Q: How can a small protein grip a helical surface where oily side chains lie among charged ones?

A: It has to cover the nonpolar patches without leaving nearby charges cut off from water and unpaired. That is the problem posed by the cyclic nucleotide-binding domain-containing protein from Thalassiosira oceanica. Every binding outcome here is a prediction, drawn from computed structures of the complex rather than from measurement.

Q: The target sequence is: MIQKRVRKRDAAAINHLAGQYYLGQLGLTKDVPRAIELWIEAAELGSVDAHYKLGDTYYHGDGAQQDKPRGVHHWQEAAMKGDVWSRSCLGLAEYNQGNCKLAVQHWMIAAKMGDEDSLNSIKEMFIDGHATKARYAEALRGYGDAVEEMKSHQREEAKRL

The starting minibinder, 63 residues long, is: MKHFSKRERLKSQLISLLIALEAILELIIEAINNGAPKSIIRLYFEEYVETYRDAKEVARKLQ

Computed backbone of the complex, before any changes:
Amino acid sequence: MIQKRVRKRDAAAINHLAGQYYLGQLGLTKDVPRAIELWIEAAELGSVDAHYKLGDTYYHGDGAQQDKPRGVHHWQEAAMKGDVWSRSCLGLAEYNQGNCKLAVQHWMIAAKMGDEDSLNSIKEMFIDGHATKARYAEALRGYGDAVEEMKSHQREEAKRL
Amino acid sequence: MKHFSKRERLKSQLISLLIALEAILELIIEAINNGAPKSIIRLYFEEYVETYRDAKEVARKLQ
């Protein structure tokens, strides 16, 4: 058995427990520092969602001292593995640095994966003169296609029941 | 007098929103002509309605 597969199951369980401590669920007292420790462990074991959560933690300083470069690194790890929310957050990070072209590139990717927040960000960039009409139309078309693809998949799954 | 006042910025935003409405309408017409699923057409129309509401709000601030 490959050691990475065993650790991947552990990563998901540790990430789930971290979420419970963060929210104070299932009889646990809310403990944000403990949640962060568990997310770090889960991320080291390959949890994509833990990377996303650590991105928020360090970029915004939520429960830890703010460290934007560390936050961006975690979002990059999650986005490379297909996490749509981290991709959208990378767009925000580039925007906050004044890199509007790179921000639009990240948001275009996320919008085409069905992320409404990224579509709205591209619309705002168009309104403010940082994206073209063509880019906004491309984003809306790609978003629509992605949402339709997800609905068609859901209908196919429902027919099997 | 500052010619890039809040009012001038609002006018520019309103123009951009009207252009966005045109772009969405073009997508709706294209989708209808190409026989796209009703769900895609509804999604574009919902974006049109939201964009129209944004334009009304900006216009209200100019009055």

Where does it sit?

A: The modelling cannot place it reliably on the target. It serves as the first parent, the best design so far, against which each variant is compared.

Q: What does E30R do, in the binder's first helix?

A: It is expected to make a weaker binder. The replacement reverses a charge, but neither version docks convincingly, so no contact explains the result.

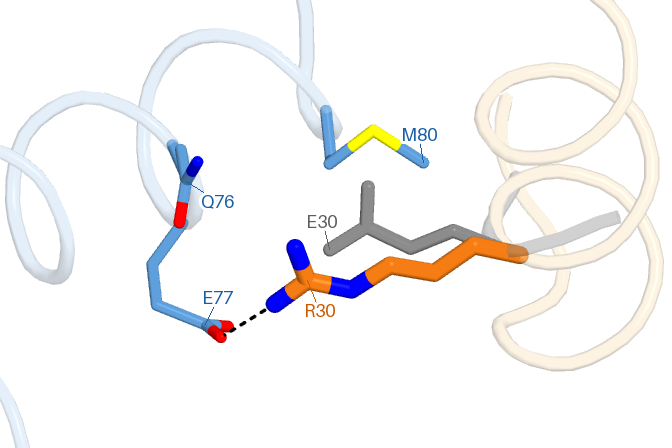
E30R near target Q76, E77 and M80, with the old binder overlaid on the new pose, the old side chain gray, the new one orange and target residues blue. The close-ups each come from a single predicted structure, whose polar contacts are dashed; the text counts only contacts that most of the models share.

Q: And P37S, in the loop between the helices?

A: Predicted binding stays about level. Serine frees a backbone that proline restrains, yet the binder's placement remains uncertain, and the parent stays.

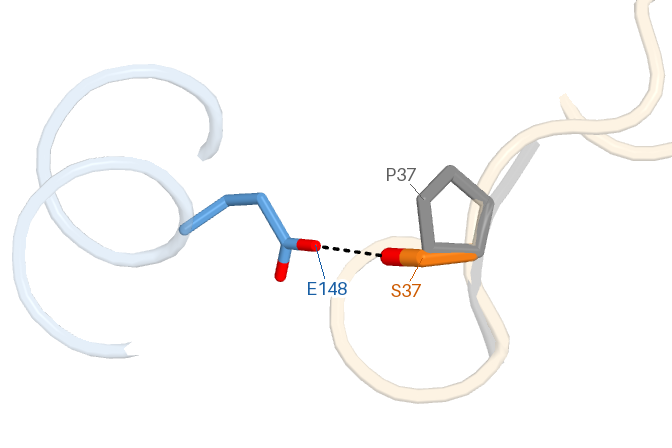
P37S with target E148.

Q: What about I19Y+A20F, in the first helix?

A: The pair brings a predicted loss. Adjacent aromatic rings add considerable bulk and may be hard to accommodate, but without a trustworthy pose that is a guess, and neither replacement can be singled out.

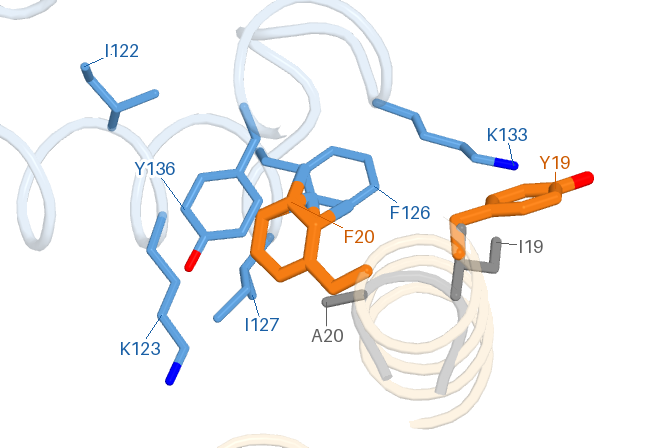
I19Y+A20F with target K123, F126, I127, K133 and Y136.

Q: How does I29K fare, further along that helix?

A: This variant is expected to bind more weakly. A charge replaces a branched hydrocarbon, which could disturb the binder's own packing. There is no dependable interface to offer an explanation.

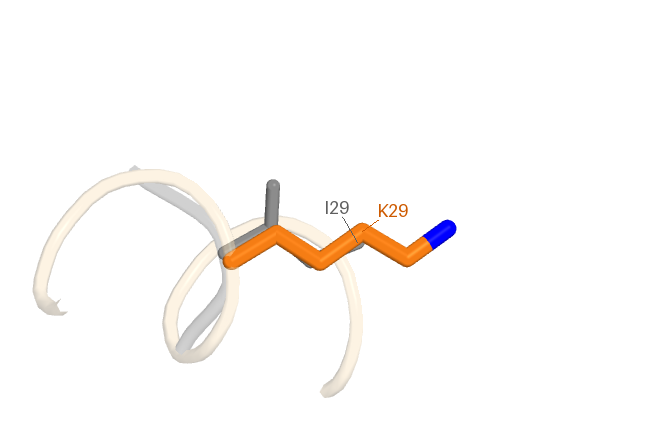
I29K, with the old binder overlaid on the new pose and no target residue near enough to draw.

Q: What happens with E30A?

A: A loss is predicted, with the docking still unresolved. Since arginine and alanine both fall short here, the glutamate itself may be useful, though no target partner can be assigned to it.

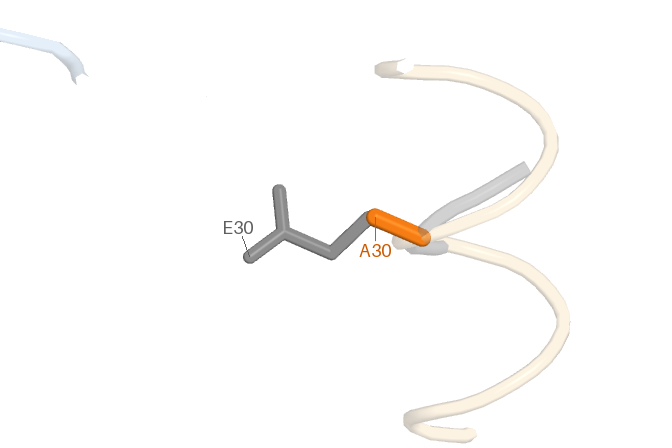
E30A, with the old binder overlaid on the new pose and no target residue within drawing range.

Q: In the second helix, what does T51S do?

A: It leaves predicted binding essentially unchanged. Serine keeps the hydroxyl of threonine and drops its methyl. Unlike the parent, the variant can be placed, with S51 hydrogen bonding to target K123, but that brings no clear advantage and it is not kept.

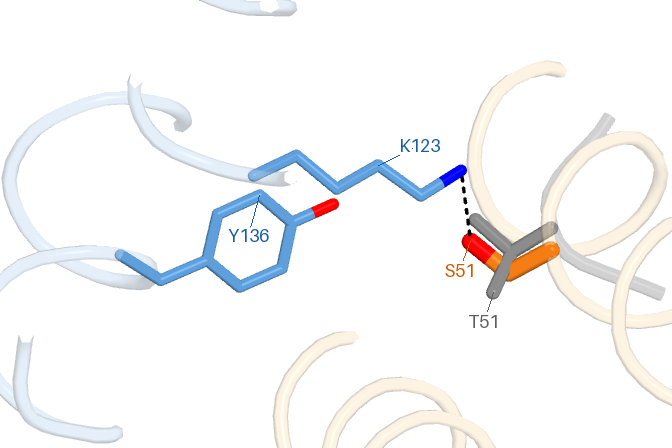
T51S with target K123 and Y136.

Q: And A23E, back in the first helix?

A: Expect a weaker binder. A small nonpolar side chain becomes an acid, which would be costly to bury without a partner. Both poses are too uncertain to confirm that reading.

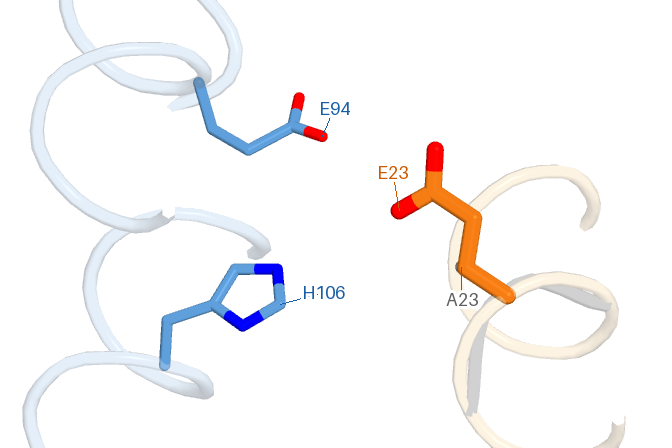
A23E near target E94 and H106, with the old binder overlaid on the new pose.

Q: One turn along, what about L27F?

A: That is a predicted loss. Phenylalanine remains hydrophobic but is broader and stiffer than leucine, so shape may be the difficulty. No reliable contacts are available on either side of the comparison.

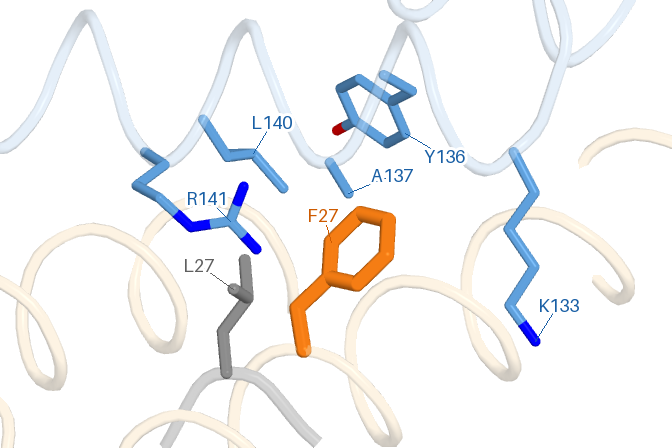
L27F with target K133, Y136, A137, L140 and R141.

Q: What comes of L17K+E47P, one replacement in each helix?

A: Together they are expected to weaken binding. Lysine puts a charge on a nonpolar position, while proline removes a backbone hydrogen bond donor within a helix. Either could matter, and the binder still finds no definite seat.

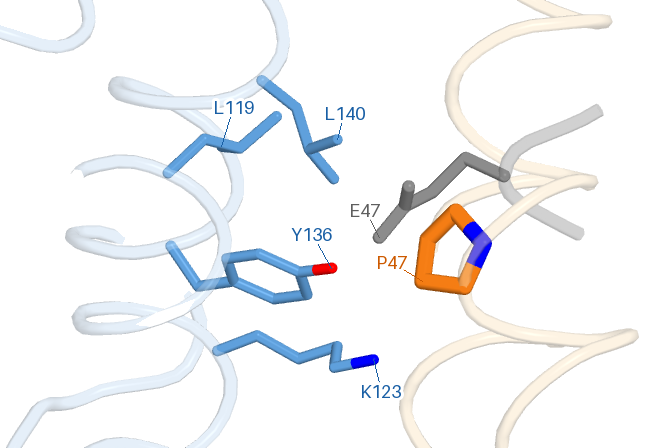
E47P, from L17K+E47P, with target L119, K123, Y136 and L140.

Q: What does D54Q do, late in the second helix?

A: It gives a predicted gain and becomes the parent. Where the aspartate version has no settled placement, Q54 hydrogen bonds to target K123. Glutamine gives up the negative charge but reaches further and suits a helix better, which may help it meet the lysine.

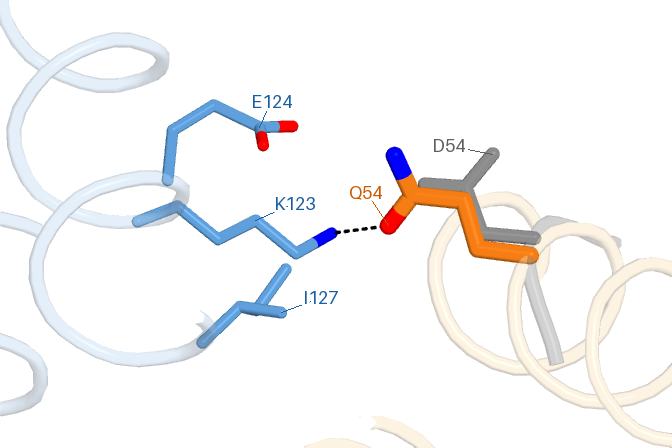
D54Q with target K123, E124 and I127.

Q: And E50K, one turn earlier?

A: This is expected to be a stronger binder, and it is carried forward. E50 makes no lasting contact with the target, whereas K50 forms a salt bridge with target E116. The reversal plausibly turns repulsion between acids into attraction. Elsewhere, the binder's A20 comes to rest against target F126.

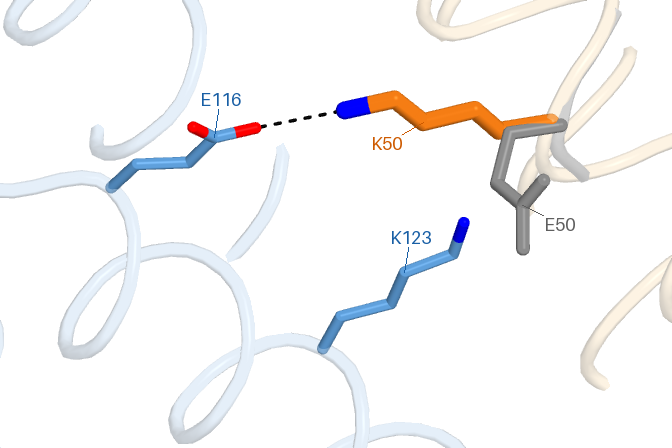
E50K with target E116 and K123.

Q: What about S16W, in the first helix?

A: The predicted loss is large. The parent's serine lies against target F126 and I127, and tryptophan touches both while also reaching G129. The big ring probably crowds a close approach between the proteins, so touching more of the target need not mean fitting it better.

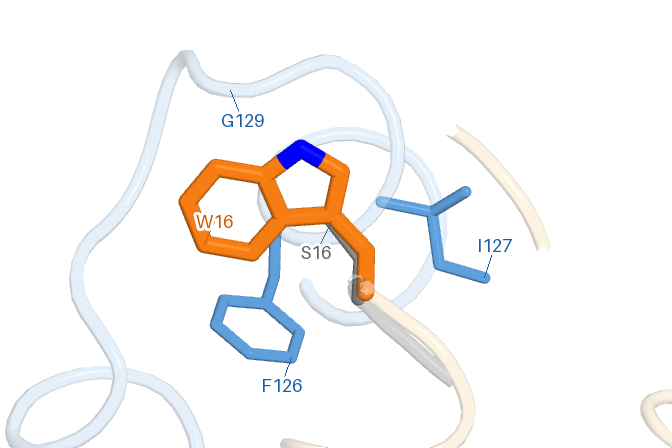
S16W with target F126, I127 and G129.

Q: How does P37H compare, in the loop?

A: It makes no real difference to predicted binding, so proline stays. Histidine keeps proline's contact with target E148 and extends to R155. Meanwhile the binder's K50 trades its salt bridge with target E116 for a hydrogen bond to N120. With serine also making little difference earlier, this loop position appears tolerant.

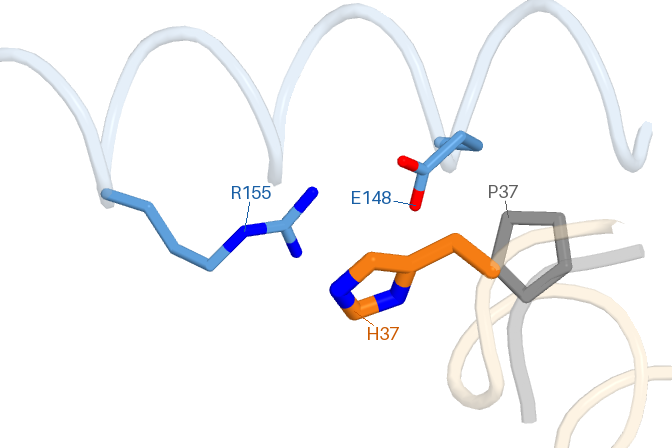
P37H with target E148 and R155.

Q: What does A20I do, in the first helix?

A: A stronger binder is expected, and this variant becomes the parent. Alanine touches target F126 and Y136; isoleucine retains both and also meets K123. It likely fills space that a methyl leaves open between the aromatic rings and the lysine's hydrocarbon stem. The binder's K50 also gains a hydrogen bond to target N120.

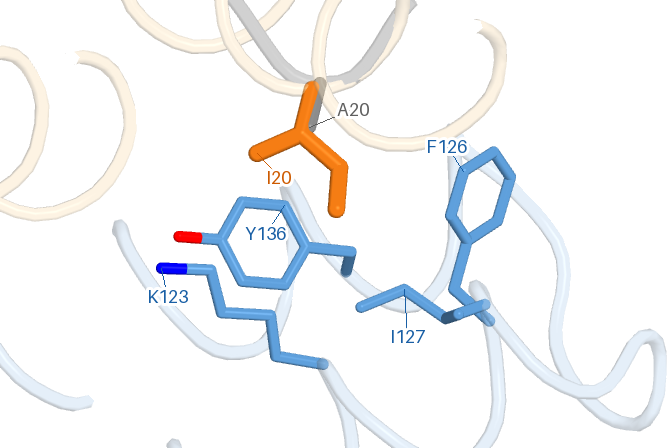
A20I with target K123, F126, I127 and Y136.

Q: And A23M+L43V, across both helices?

A: The combination is a predicted gain, and both replacements are kept. A23 touches only target K133, while methionine spreads onto Y136 and A137 too. V43 sits against target Y143, G144 and V147, just as leucine does.

The surroundings shift as well. The binder's L27 gains contact with target R141, and its E47 with Y136. Its E22 and E26 lose their salt bridges to target K133, and its I24 leaves Y136. Better nonpolar packing may outweigh those losses, but neither replacement appears alone, so the credit cannot be divided.

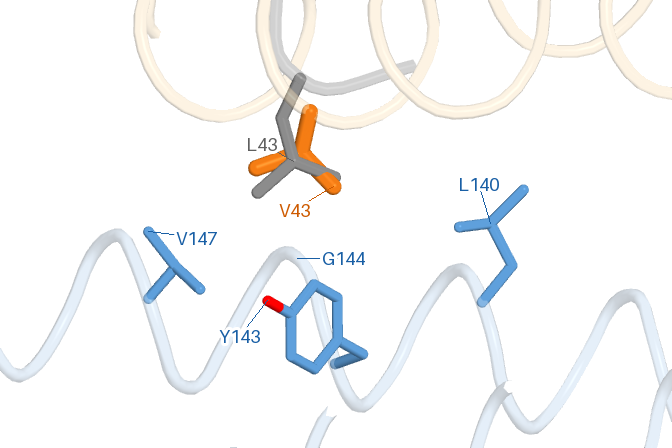
L43V, from A23M+L43V, with target L140, Y143, G144 and V147.

Q: What about L27M, in the first helix?

A: Predicted binding holds about steady, and the parent is retained. Leucine rests on target L140 and R141, and methionine adds A137 to no evident benefit. Given the predicted loss with phenylalanine in an earlier parent, this spot may prefer a nonaromatic chain of roughly leucine's size.

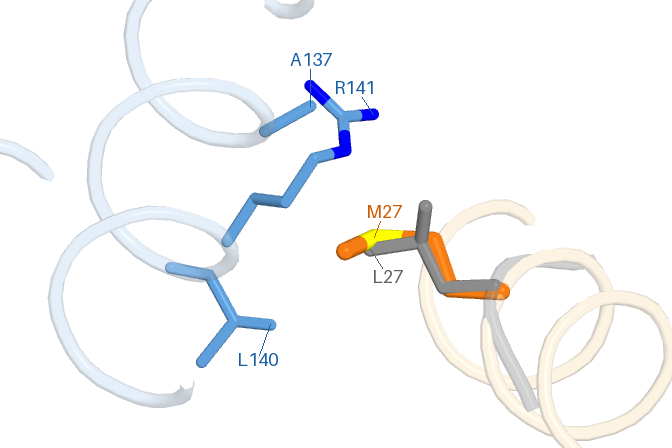
L27M with target A137, L140 and R141.

Q: And L17I, nearer the start of that helix?

A: Neither a gain nor a loss is predicted, so leucine stays. Both isomers lie against target I127 and seem to cover it comparably. The binder's T51 stops packing against target K123, with no apparent cost overall.

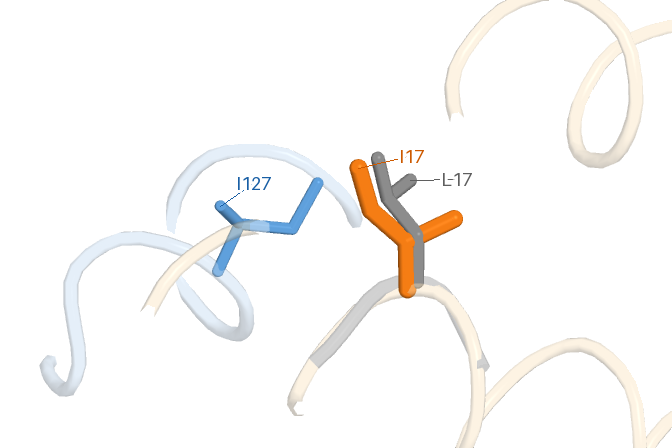
L17I with target I127.

Q: Which design comes out best?

A: The one carrying A20I+A23M+L43V+E50K+D54Q. It is expected to be a far stronger binder than the start, and its interface is modelled with confidence.

Its sequence is: MKHFSKRERLKSQLISLLIILEMILELIIEAINNGAPKSIIRVYFEEYVKTYRQAKEVARKLQ

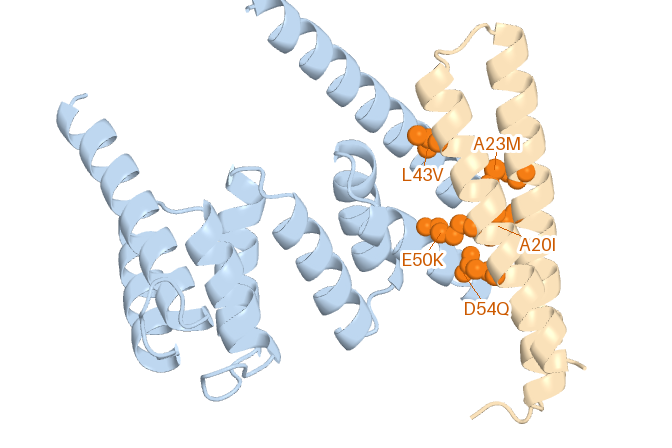
The whole final complex, with the target pale blue, the binder pale orange and side chains that differ from the start as orange spheres.

Q: What does this target want from a binder?

A: The predictions favor a fitted nonpolar strip with polar partners alongside. On the binder's first helix, I19, I20, M23 and L27 cover the target's F126, Y136, A137 and L140, along with K123, K133 and R141. Medium-sized aliphatic side chains suit this strip, with the clearest evidence for isoleucine at 20. Beside it, the binder's Q13, S16 and L17 gather around target I127, with a small residue favored at 16 and leucine or isoleucine at 17.

On the second helix, V43 lies over target Y143, G144 and V147, and Y44 over L140 and R141. The binder's P37, S39 and I40 meet target E148, with S39 supplying a hydrogen bond. Target K123 is the polar hub, forming a salt bridge with the binder's E47 and hydrogen bonds with T51 and Q54, while E47 also hydrogen bonds to target Y136. A positive charge is favored at binder position 50, facing target E116 and N120, and glutamine is preferred over aspartate at 54.

Above all, the predictions argue against tryptophan at binder position 16. More tentatively, because those variants lack reliable poses, they disfavor phenylalanine at 27, glutamate at 23, lysine at 29, arginine or alanine at 30, and the pairs I19Y+A20F and L17K+E47P. Throughout, they favor matching shape and charge over simply adding bulk or contacts.